# Side-chain chemistry of a nanobody against an ArsR family regulator

The target was an ArsR family transcriptional regulator from Campylobacterales.

Target sequence: MDINEKVLLLAILKKESNETLNDIVLKLEDTGLFSLKEGKKLLKKLKAEQFISDSFLTLKGEAIAKNVEQEFKI

Starting nanobody, numbered sequentially along the chain: QVQLVESGGGLVQPGGSLRLSCAASGFNFGFSVMTWVRQAPGKGPEWIADINPSGSVRRDDSTKGRFTISRDNAKNTLYLQMTSLKPEDTALYYCTAREIDPLRLIVTGEYRGPGTQVTVSS

Structure prediction before any mutation:
Amino acid sequence: MDINEKVLLLAILKKESNETLNDIVLKLEDTGLFSLKEGKKLLKKLKAEQFISDSFLTLKGEAIAKNVEQEFKI
Amino acid sequence: QVQLVESGGGLVQPGGSLRLSCAASGFNFGFSVMTWVRQAPGKGPEWIADINPSGSVRRDDSTKGRFTISRDNAKNTLYLQMTSLKPEDTALYYCTAREIDPLRLIVTGEYRGPGTQVTVSS
């Protein structure tokens, strides 16, 4: 899994209930990690892989995001 | 302590090639957006290209096709391959880094090297 996909999944896992997926992409774009276009493309990919459904992580997406969180704590 | 050290510059004839390196230490290179910038005497800085942690590249149209940015995360090193060099490419070339904390999703540092001189002349 690409590092930008991992960061995006983790950010979605940790998002506040009042934040949209677009808000998360804008937050990451502000750090310089990727452009808005790249972030929207990554969201589409995560939805196609069924990690995201209806703006929320699926059970599959949540499990991967929790593993990413542990990986980044090292 | 943070260090960025560029090398590979020098005097080269028009049409020549150079490979610049930027060796990094003291920060998380693997979670940094790395950038090449150049500055000719009496001019402002000119952005050339950047490359994110995943290897995705953005580049300026003026050097597109002649300059290639790349990185080796295992060696903490950023590269700029330059070909078909022209006198107008004469400048100080330096790298910058924008370090990101992937757990907190914030920029934790911005760093710049002292640069390496590239001179393209007959």

All structures and binding outcomes here were computed predictions, and none was measured in an experiment.

## 1. G30I, V33Y and P102W

The first mutant combined G30I and V33Y in the binder's CDR1 with P102W in CDR3. G30 had grazed target I3, V33 had brushed target G32 and L33, and P102 had rested on target F72. What happened to predicted binding was that it went down. The mutant could not be placed reliably, perhaps because the larger side chains crowded the interface.

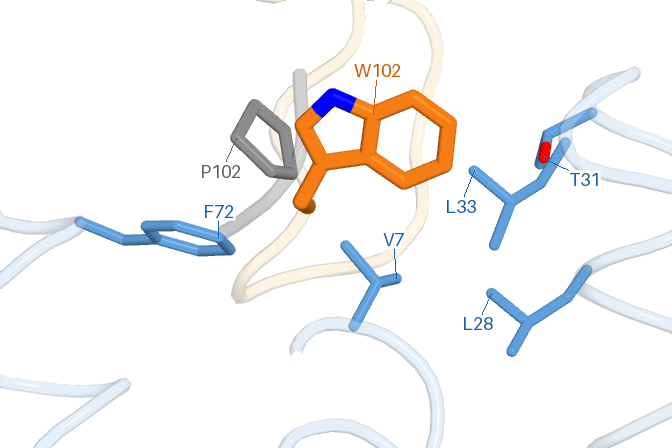
P102W beside target V7, L28, T31, L33 and F72, with the old side chain gray, the new one orange and target residues blue. Each close-up shows one of several predicted models, with close polar atoms joined by dashes; a bond that most other predictions lack is treated as absent in the text.

## 2. V33N, P53V and L105N

V33N was joined by P53V in CDR2 and L105N in CDR3. P53 had lain against target I3 and L33, and L105 against target A11 and L28. Under these substitutions, modelled affinity moved downward, so the starting design stayed. No dependable complex emerged. A polar amide would suit the greasy surface facing position 105 poorly, though it was not tested alone.

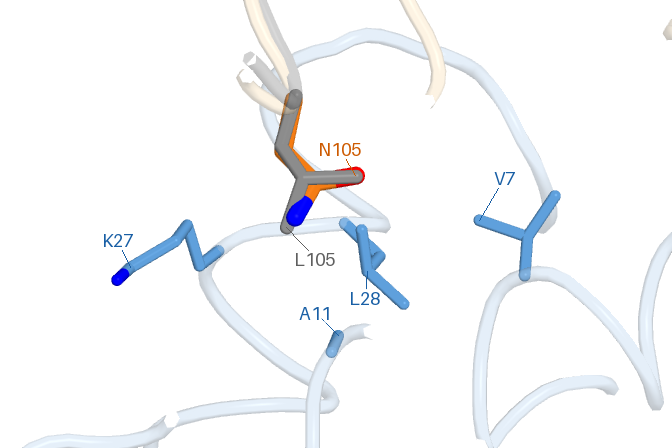
L105N beside target V7, A11, K27 and L28.

## 3. P53L and L105F

P53L altered the binder residue touching target I3 and L33, and L105F the one touching target A11 and L28. Versus the best design so far, this mutant was predicted to bind far better, and both substitutions were carried forward.

L53 kept the proline's partners. F105 spread across the target's helical residues V7, L10, A11, K14 and L28, and the backbone of binder L103 gained a hydrogen bond to target K14. The broad ring probably filled this largely hydrophobic patch better than leucine had, although L53 may have shared the credit.

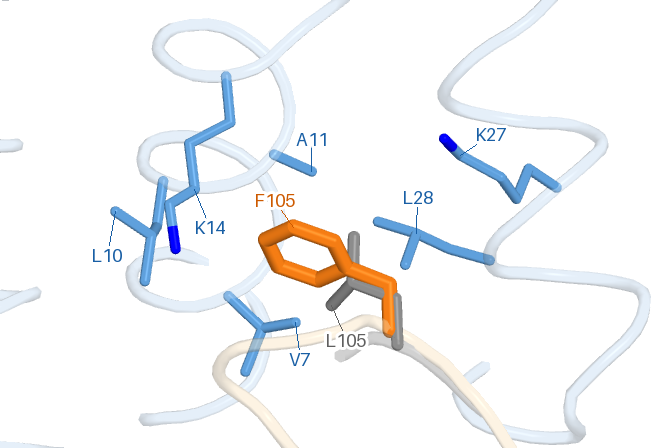
L105F among target V7, L10, A11, K14, K27 and L28.

## 4. L53Y and L103I

L53Y came with L103I in CDR3. L53 had contacted target I3 and L33, while L103 had leaned on target F72 and K73 and bonded through its backbone to K14. What happened to computed binding was that it fell sharply. There was no trustworthy pose to explain why, but tyrosine's bulk or isoleucine's branching near the backbone could have spoiled the fit.

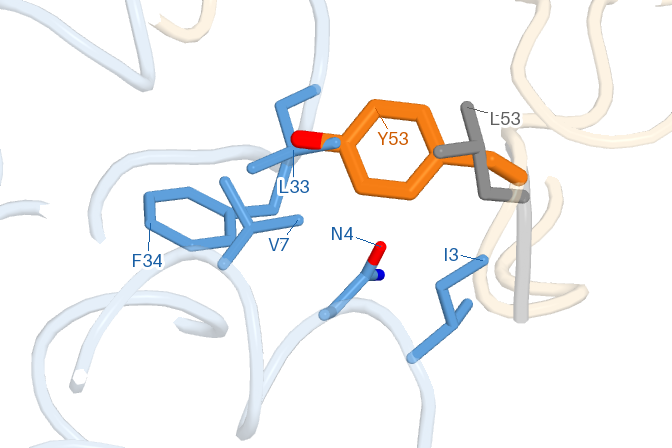
L53Y, laid onto the earlier design's pose, near target I3, N4, V7, L33 and F34.

## 5. S54A, S56T and I106R

S54A and S56T replaced CDR2 serines that had hydrogen-bonded to target N4 and E38, respectively. I106R changed a CDR3 residue that had only skimmed target T31. Under these substitutions, predicted affinity moved upward, and all three were kept.

A54 sat against N4 without the hydrogen bond, while T56 kept its bond to E38 and added close packing. R106 remained peripheral, and binder I100 lost contact with T31. A snugger CDR2 was a plausible reason for the gain, but no substitution was isolated.

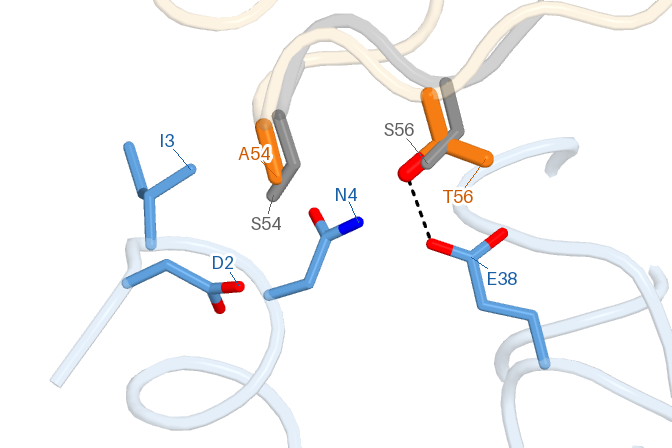
S54A and S56T beside target D2, I3, N4 and E38.

## 6. L53P, F105L and R106S

L53P and F105L restored the starting residues facing target I3 and L33 and the helical patch, while R106S changed a marginal contact with target T31. Versus the best design so far, the mutant was expected to bind far worse.

L105 reached only target A11, K27 and L28, and the backbone bond from binder L103 to target K14 disappeared, although binder I100 regained T31. Since P53 and S106 kept their predecessors' contacts, losing the ring seemed the likeliest cause.

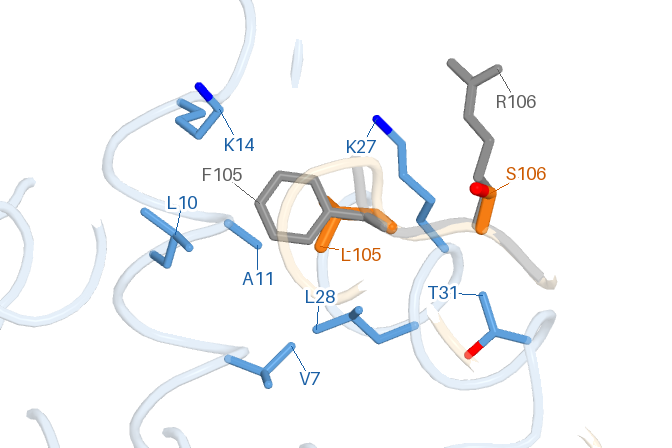
F105L and R106S with target V7, L10, A11, K14, K27, L28 and T31.

## 7. P102L and F105L

P102L replaced the proline on target F72, and F105L removed the ring from the helical patch, this time with L53 in place. What happened to modelled binding was that it dropped steeply.

L102 touched target I3 and V7 as well as F72, but L105 held only A11 and L28. The added contacts apparently could not make up for losing the ring, the proline's stiffening of the loop, or both.

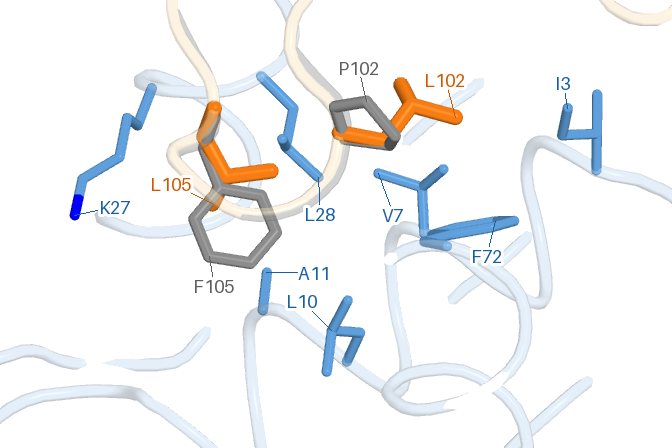
F105L and P102L with target I3, V7, L10, A11, K27, L28 and F72.

## 8. F31Y and A54I

F31Y added a hydroxyl to the CDR1 ring lying against target I3 and F72, and A54I enlarged the residue next to target N4. Under this pair, computed affinity moved far downward. The binder found no convincing placement. Isoleucine may have been too large for a site that had accepted serine and alanine, but this mutant alone could not separate the two effects.

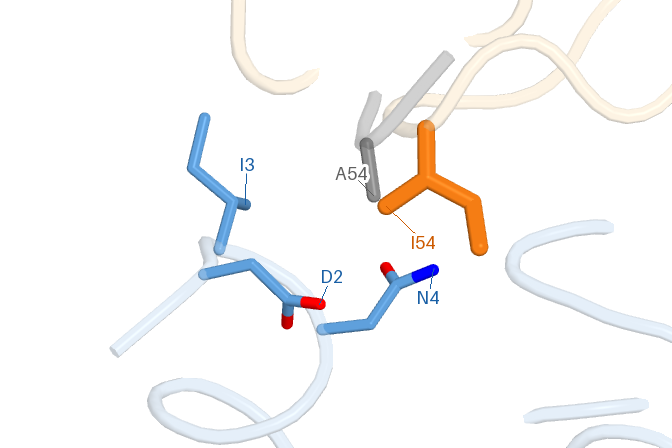
A54I beside target D2, I3 and N4.

## 9. N28T and F31Y

F31Y, at the contact with target I3 and F72, was now paired with N28T, at a CDR1 position without a lasting target contact. Versus the best design so far, this mutant was predicted to bind better, and both substitutions were retained.

Y31 kept the same partners and T28 made no steady contact, so the contacts did not explain the gain. Tyrosine was evidently acceptable here, which pointed to A54I as the previous mutant's problem.

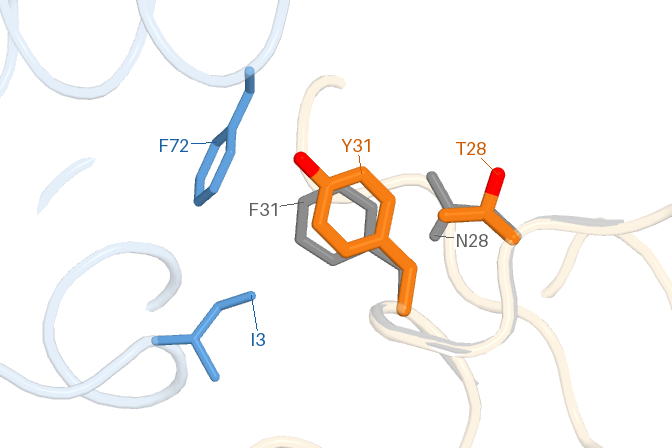
F31Y and N28T with target I3 and F72.

## 10. V33Y and F105V

V33Y enlarged a residue at the edge of target G32 and L33, while F105V shrank the one covering the helical patch. What happened to expected binding was that it went down a long way. No reliable complex was obtained. Valine was probably too short to span the patch, though Y33 had also appeared in an earlier losing mutant.

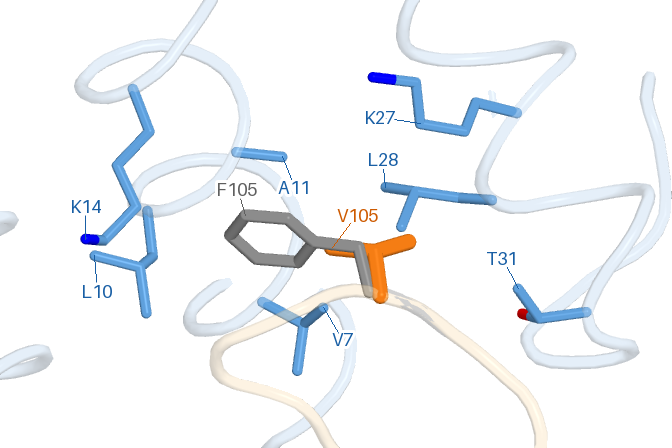
F105V among target V7, L10, A11, K14, K27, L28 and T31.

## 11. G30T, N52D and F105Y

G30T lay near target I3, and F105Y on the helical patch. N52D replaced a CDR2 asparagine that had hydrogen-bonded to target E38 and the backbone of L33. Under these substitutions, predicted affinity moved sharply downward.

The pose became uncertain, leaving only chemical inference. Aspartate could have repelled E38, and its charged side chain could not donate hydrogen bonds. Burying the tyrosine hydroxyl may also have been costly.

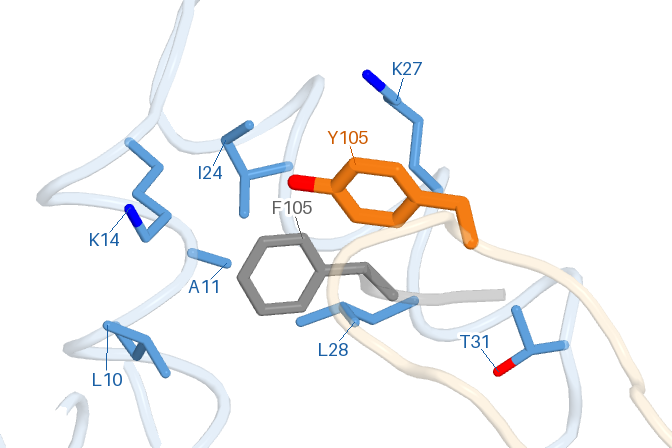
F105Y among target L10, A11, K14, I24, K27, L28 and T31.

## 12. V33E and V107T

V33E put a charge near target G32 and L33, and V107T put a hydroxyl on the CDR3 residue resting against target T31. Versus the best design so far, modelled binding was far worse. No clear binding mode remained. Both substitutions traded valine for a polar residue, which may have had to shed water without finding a partner.

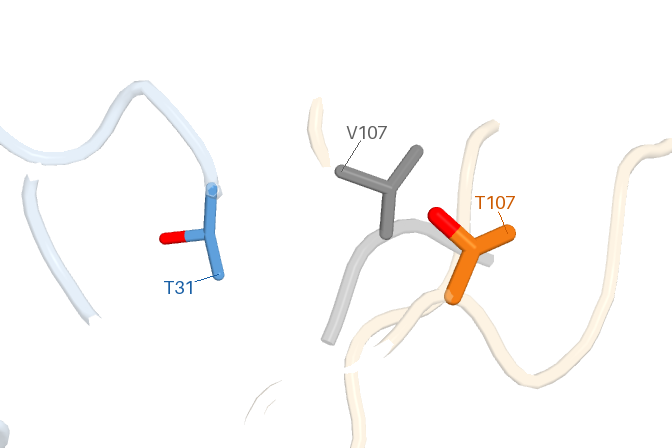
V107T beside target T31.

## 13. I100V, P102D and L103V

I100V, P102D and L103V all fell in CDR3. I100 had touched target L33, P102 had met F72, and L103 had lain along E69, F72 and K73 while bonding to K14. What happened to predicted binding was that it fell heavily. The mutant had no well-defined pose. Shortening two hydrophobic side chains and setting a charge beside F72 probably undermined the loop's packing.

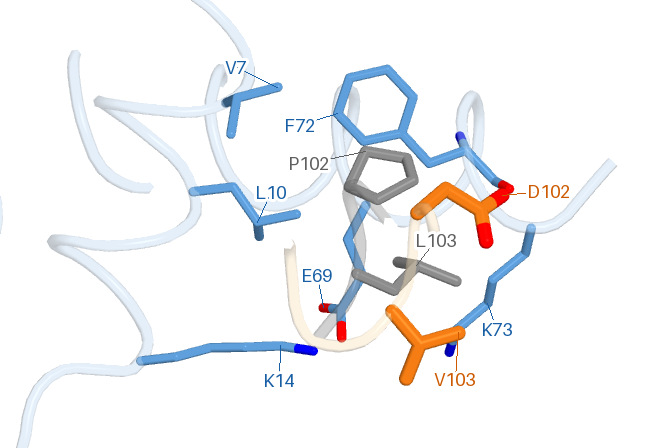
L103V and P102D, laid onto the earlier design's pose, with target V7, L10, K14, E69, F72 and K73.

## 14. G30V and R98S

G30V replaced the glycine grazing target I3, and R98S removed a CDR3 arginine that had hydrogen-bonded to the backbone of target T31. Under this pair, expected affinity moved far downward.

V30 made no lasting contact and S98 hardly reached T31. Binder L103 also lost its bond to target K14 and its contact with E69. The long arginine may have helped position the whole loop, though an effect of V30 could not be excluded.

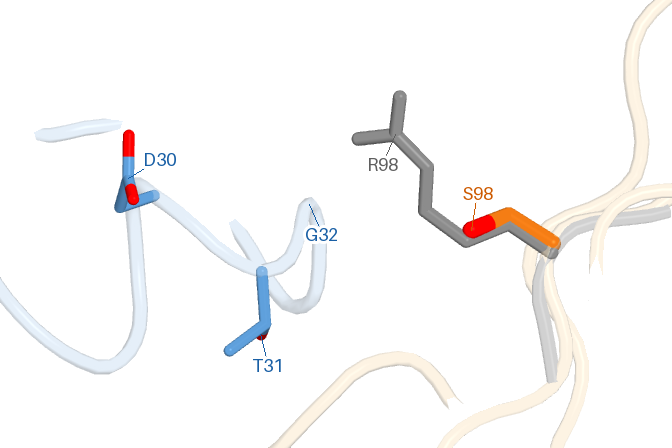
R98S beside target D30, T31 and G32.

## 15. Y31K and F105Y

Y31K removed the ring on target I3 and F72, and F105Y added a hydroxyl to the ring on the helical patch. Versus the best design so far, the mutant was computed to bind far worse.

K31 had no steady partner, and Y105 touched only target K27 and L28. Binder P102 shifted from target F72 to V7, while binder L103 gained L10 and A11 but lost E69 and its K14 bond. The hydroxyl may have pushed the ring out of the patch and rearranged CDR3, compounding the loss at position 31.

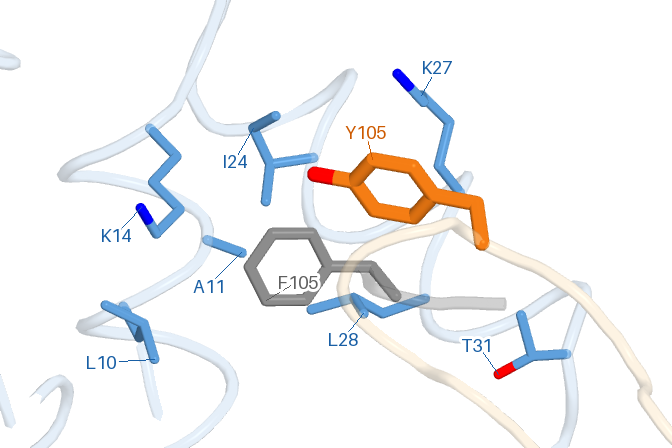
F105Y with target L10, A11, K14, I24, K27, L28 and T31.

## 16. V33T and N52W

V33T changed the valine bordering target G32 and L33, and N52W replaced the asparagine bonded to target L33 and E38. What happened to modelled binding was that it went down.

T33 formed a hydrogen bond to the G32 backbone, and W52 lay across target L33, F34 and S35. However, the asparagine's bonds were gone, as was a contact between binder A54 and target D2. The extra surface seemed worth less than the interactions it displaced.

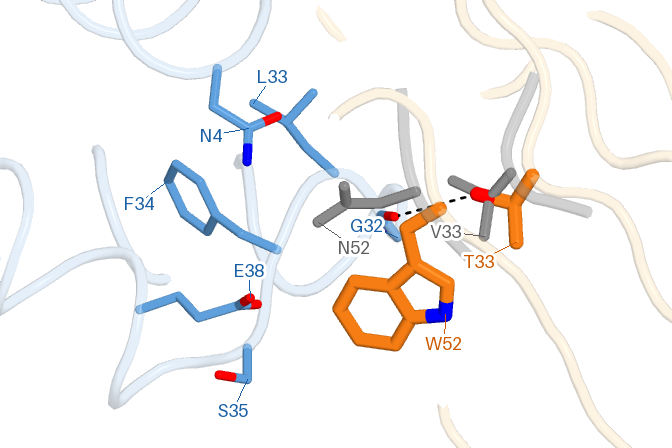
N52W and V33T with target N4, G32, L33, F34, S35 and E38.

## 17. Y31N and L103W

Y31N took the ring away from target I3 and F72, and L103W enlarged the residue along target E69, F72 and K73. Under these substitutions, predicted affinity moved downward.

W103 reached target I3, K6, V7, L10, V68, F72 and I74, but N31 only brushed I3, and binder P102 lost F72. The tryptophan's wide footprint apparently did not repay those losses.

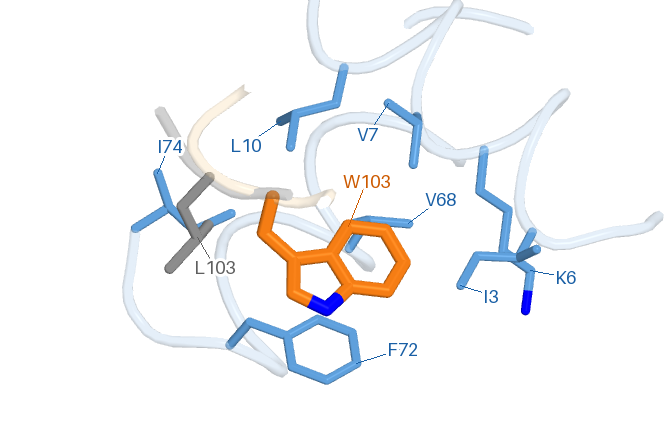
L103W among target I3, K6, V7, L10, V68, F72 and I74.

## 18. P102Y and V107L

P102Y and V107L enlarged the binder residues resting on target F72 and T31, respectively. Versus the best design so far, this mutant was expected to bind far worse. It could not be positioned with any certainty. Every mutant lacking P102 had lost ground, suggesting that proline helped shape CDR3, although each had carried other substitutions too.

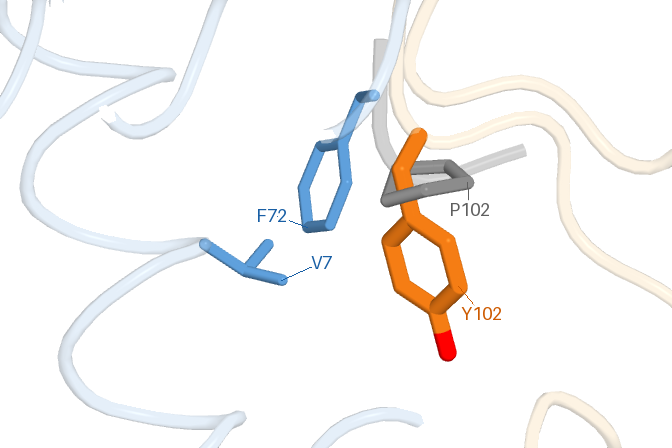
P102Y beside target V7 and F72.

## 19. Y31N, T56S and R106T

Y31N again removed the ring on target I3 and F72, T56S trimmed the residue bonded to target E38, and R106T altered the glancing contact with target T31. What happened to computed binding was that it went down.

N31 merely grazed I3, S56 kept its hydrogen bond but lost its packing, and T106 stayed peripheral. Reduced contact at positions 31 and 56 was the likely reason.

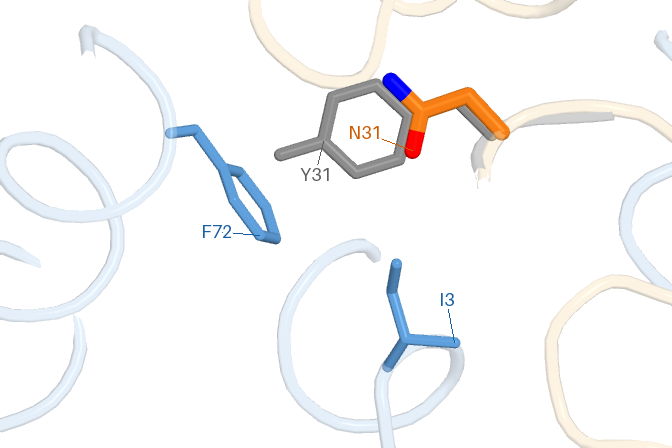
Y31N beside target I3 and F72.

## The best design and what this target wanted

The best design overall was mutant 9, carrying N28T, F31Y, P53L, S54A, S56T, L105F and I106R. It was predicted to bind far better than the starting nanobody, and its interface was modelled with confidence.

Final sequence: QVQLVESGGGLVQPGGSLRLSCAASGFTFGYSVMTWVRQAPGKGPEWIADINLAGTVRRDDSTKGRFTISRDNAKNTLYLQMTSLKPEDTALYYCTAREIDPLRFRVTGEYRGPGTQVTVSS

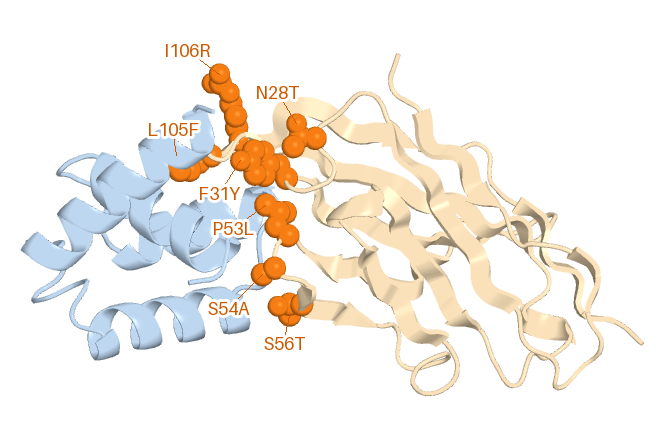
The whole final complex, with the target pale blue, the binder pale orange and side chains that differ from the start as orange spheres.

The predictions favored a hydrophobic center supported by hydrogen bonds, though substitutions always came in groups, so each preference was an inference. The clearest was phenylalanine at binder position 105, covering target V7, L10, A11, K14 and L28. Mutants that put a smaller or more polar residue there, even tyrosine, all fared worse.

Around target F72, the predictions favored an aromatic ring at binder position 31, proline at 102 and leucine at 103, whose backbone bonded to target K14. Medium-sized nonpolar side chains completed the packing, with binder L53 on target I3 and L33, I100 on L33, and V107 on T31. The preferred polar residues were binder N52 and T56 at target E38, with N52 and R98 also bonding to the target's backbone.

Small residues were favored at binder positions 30, 33 and 54, while 28 and 106 made little direct contact. The predictions argued against adding bulk at those small positions, putting charge on the nonpolar contacts, or giving up established hydrogen bonds and ring packing simply to touch more of the target.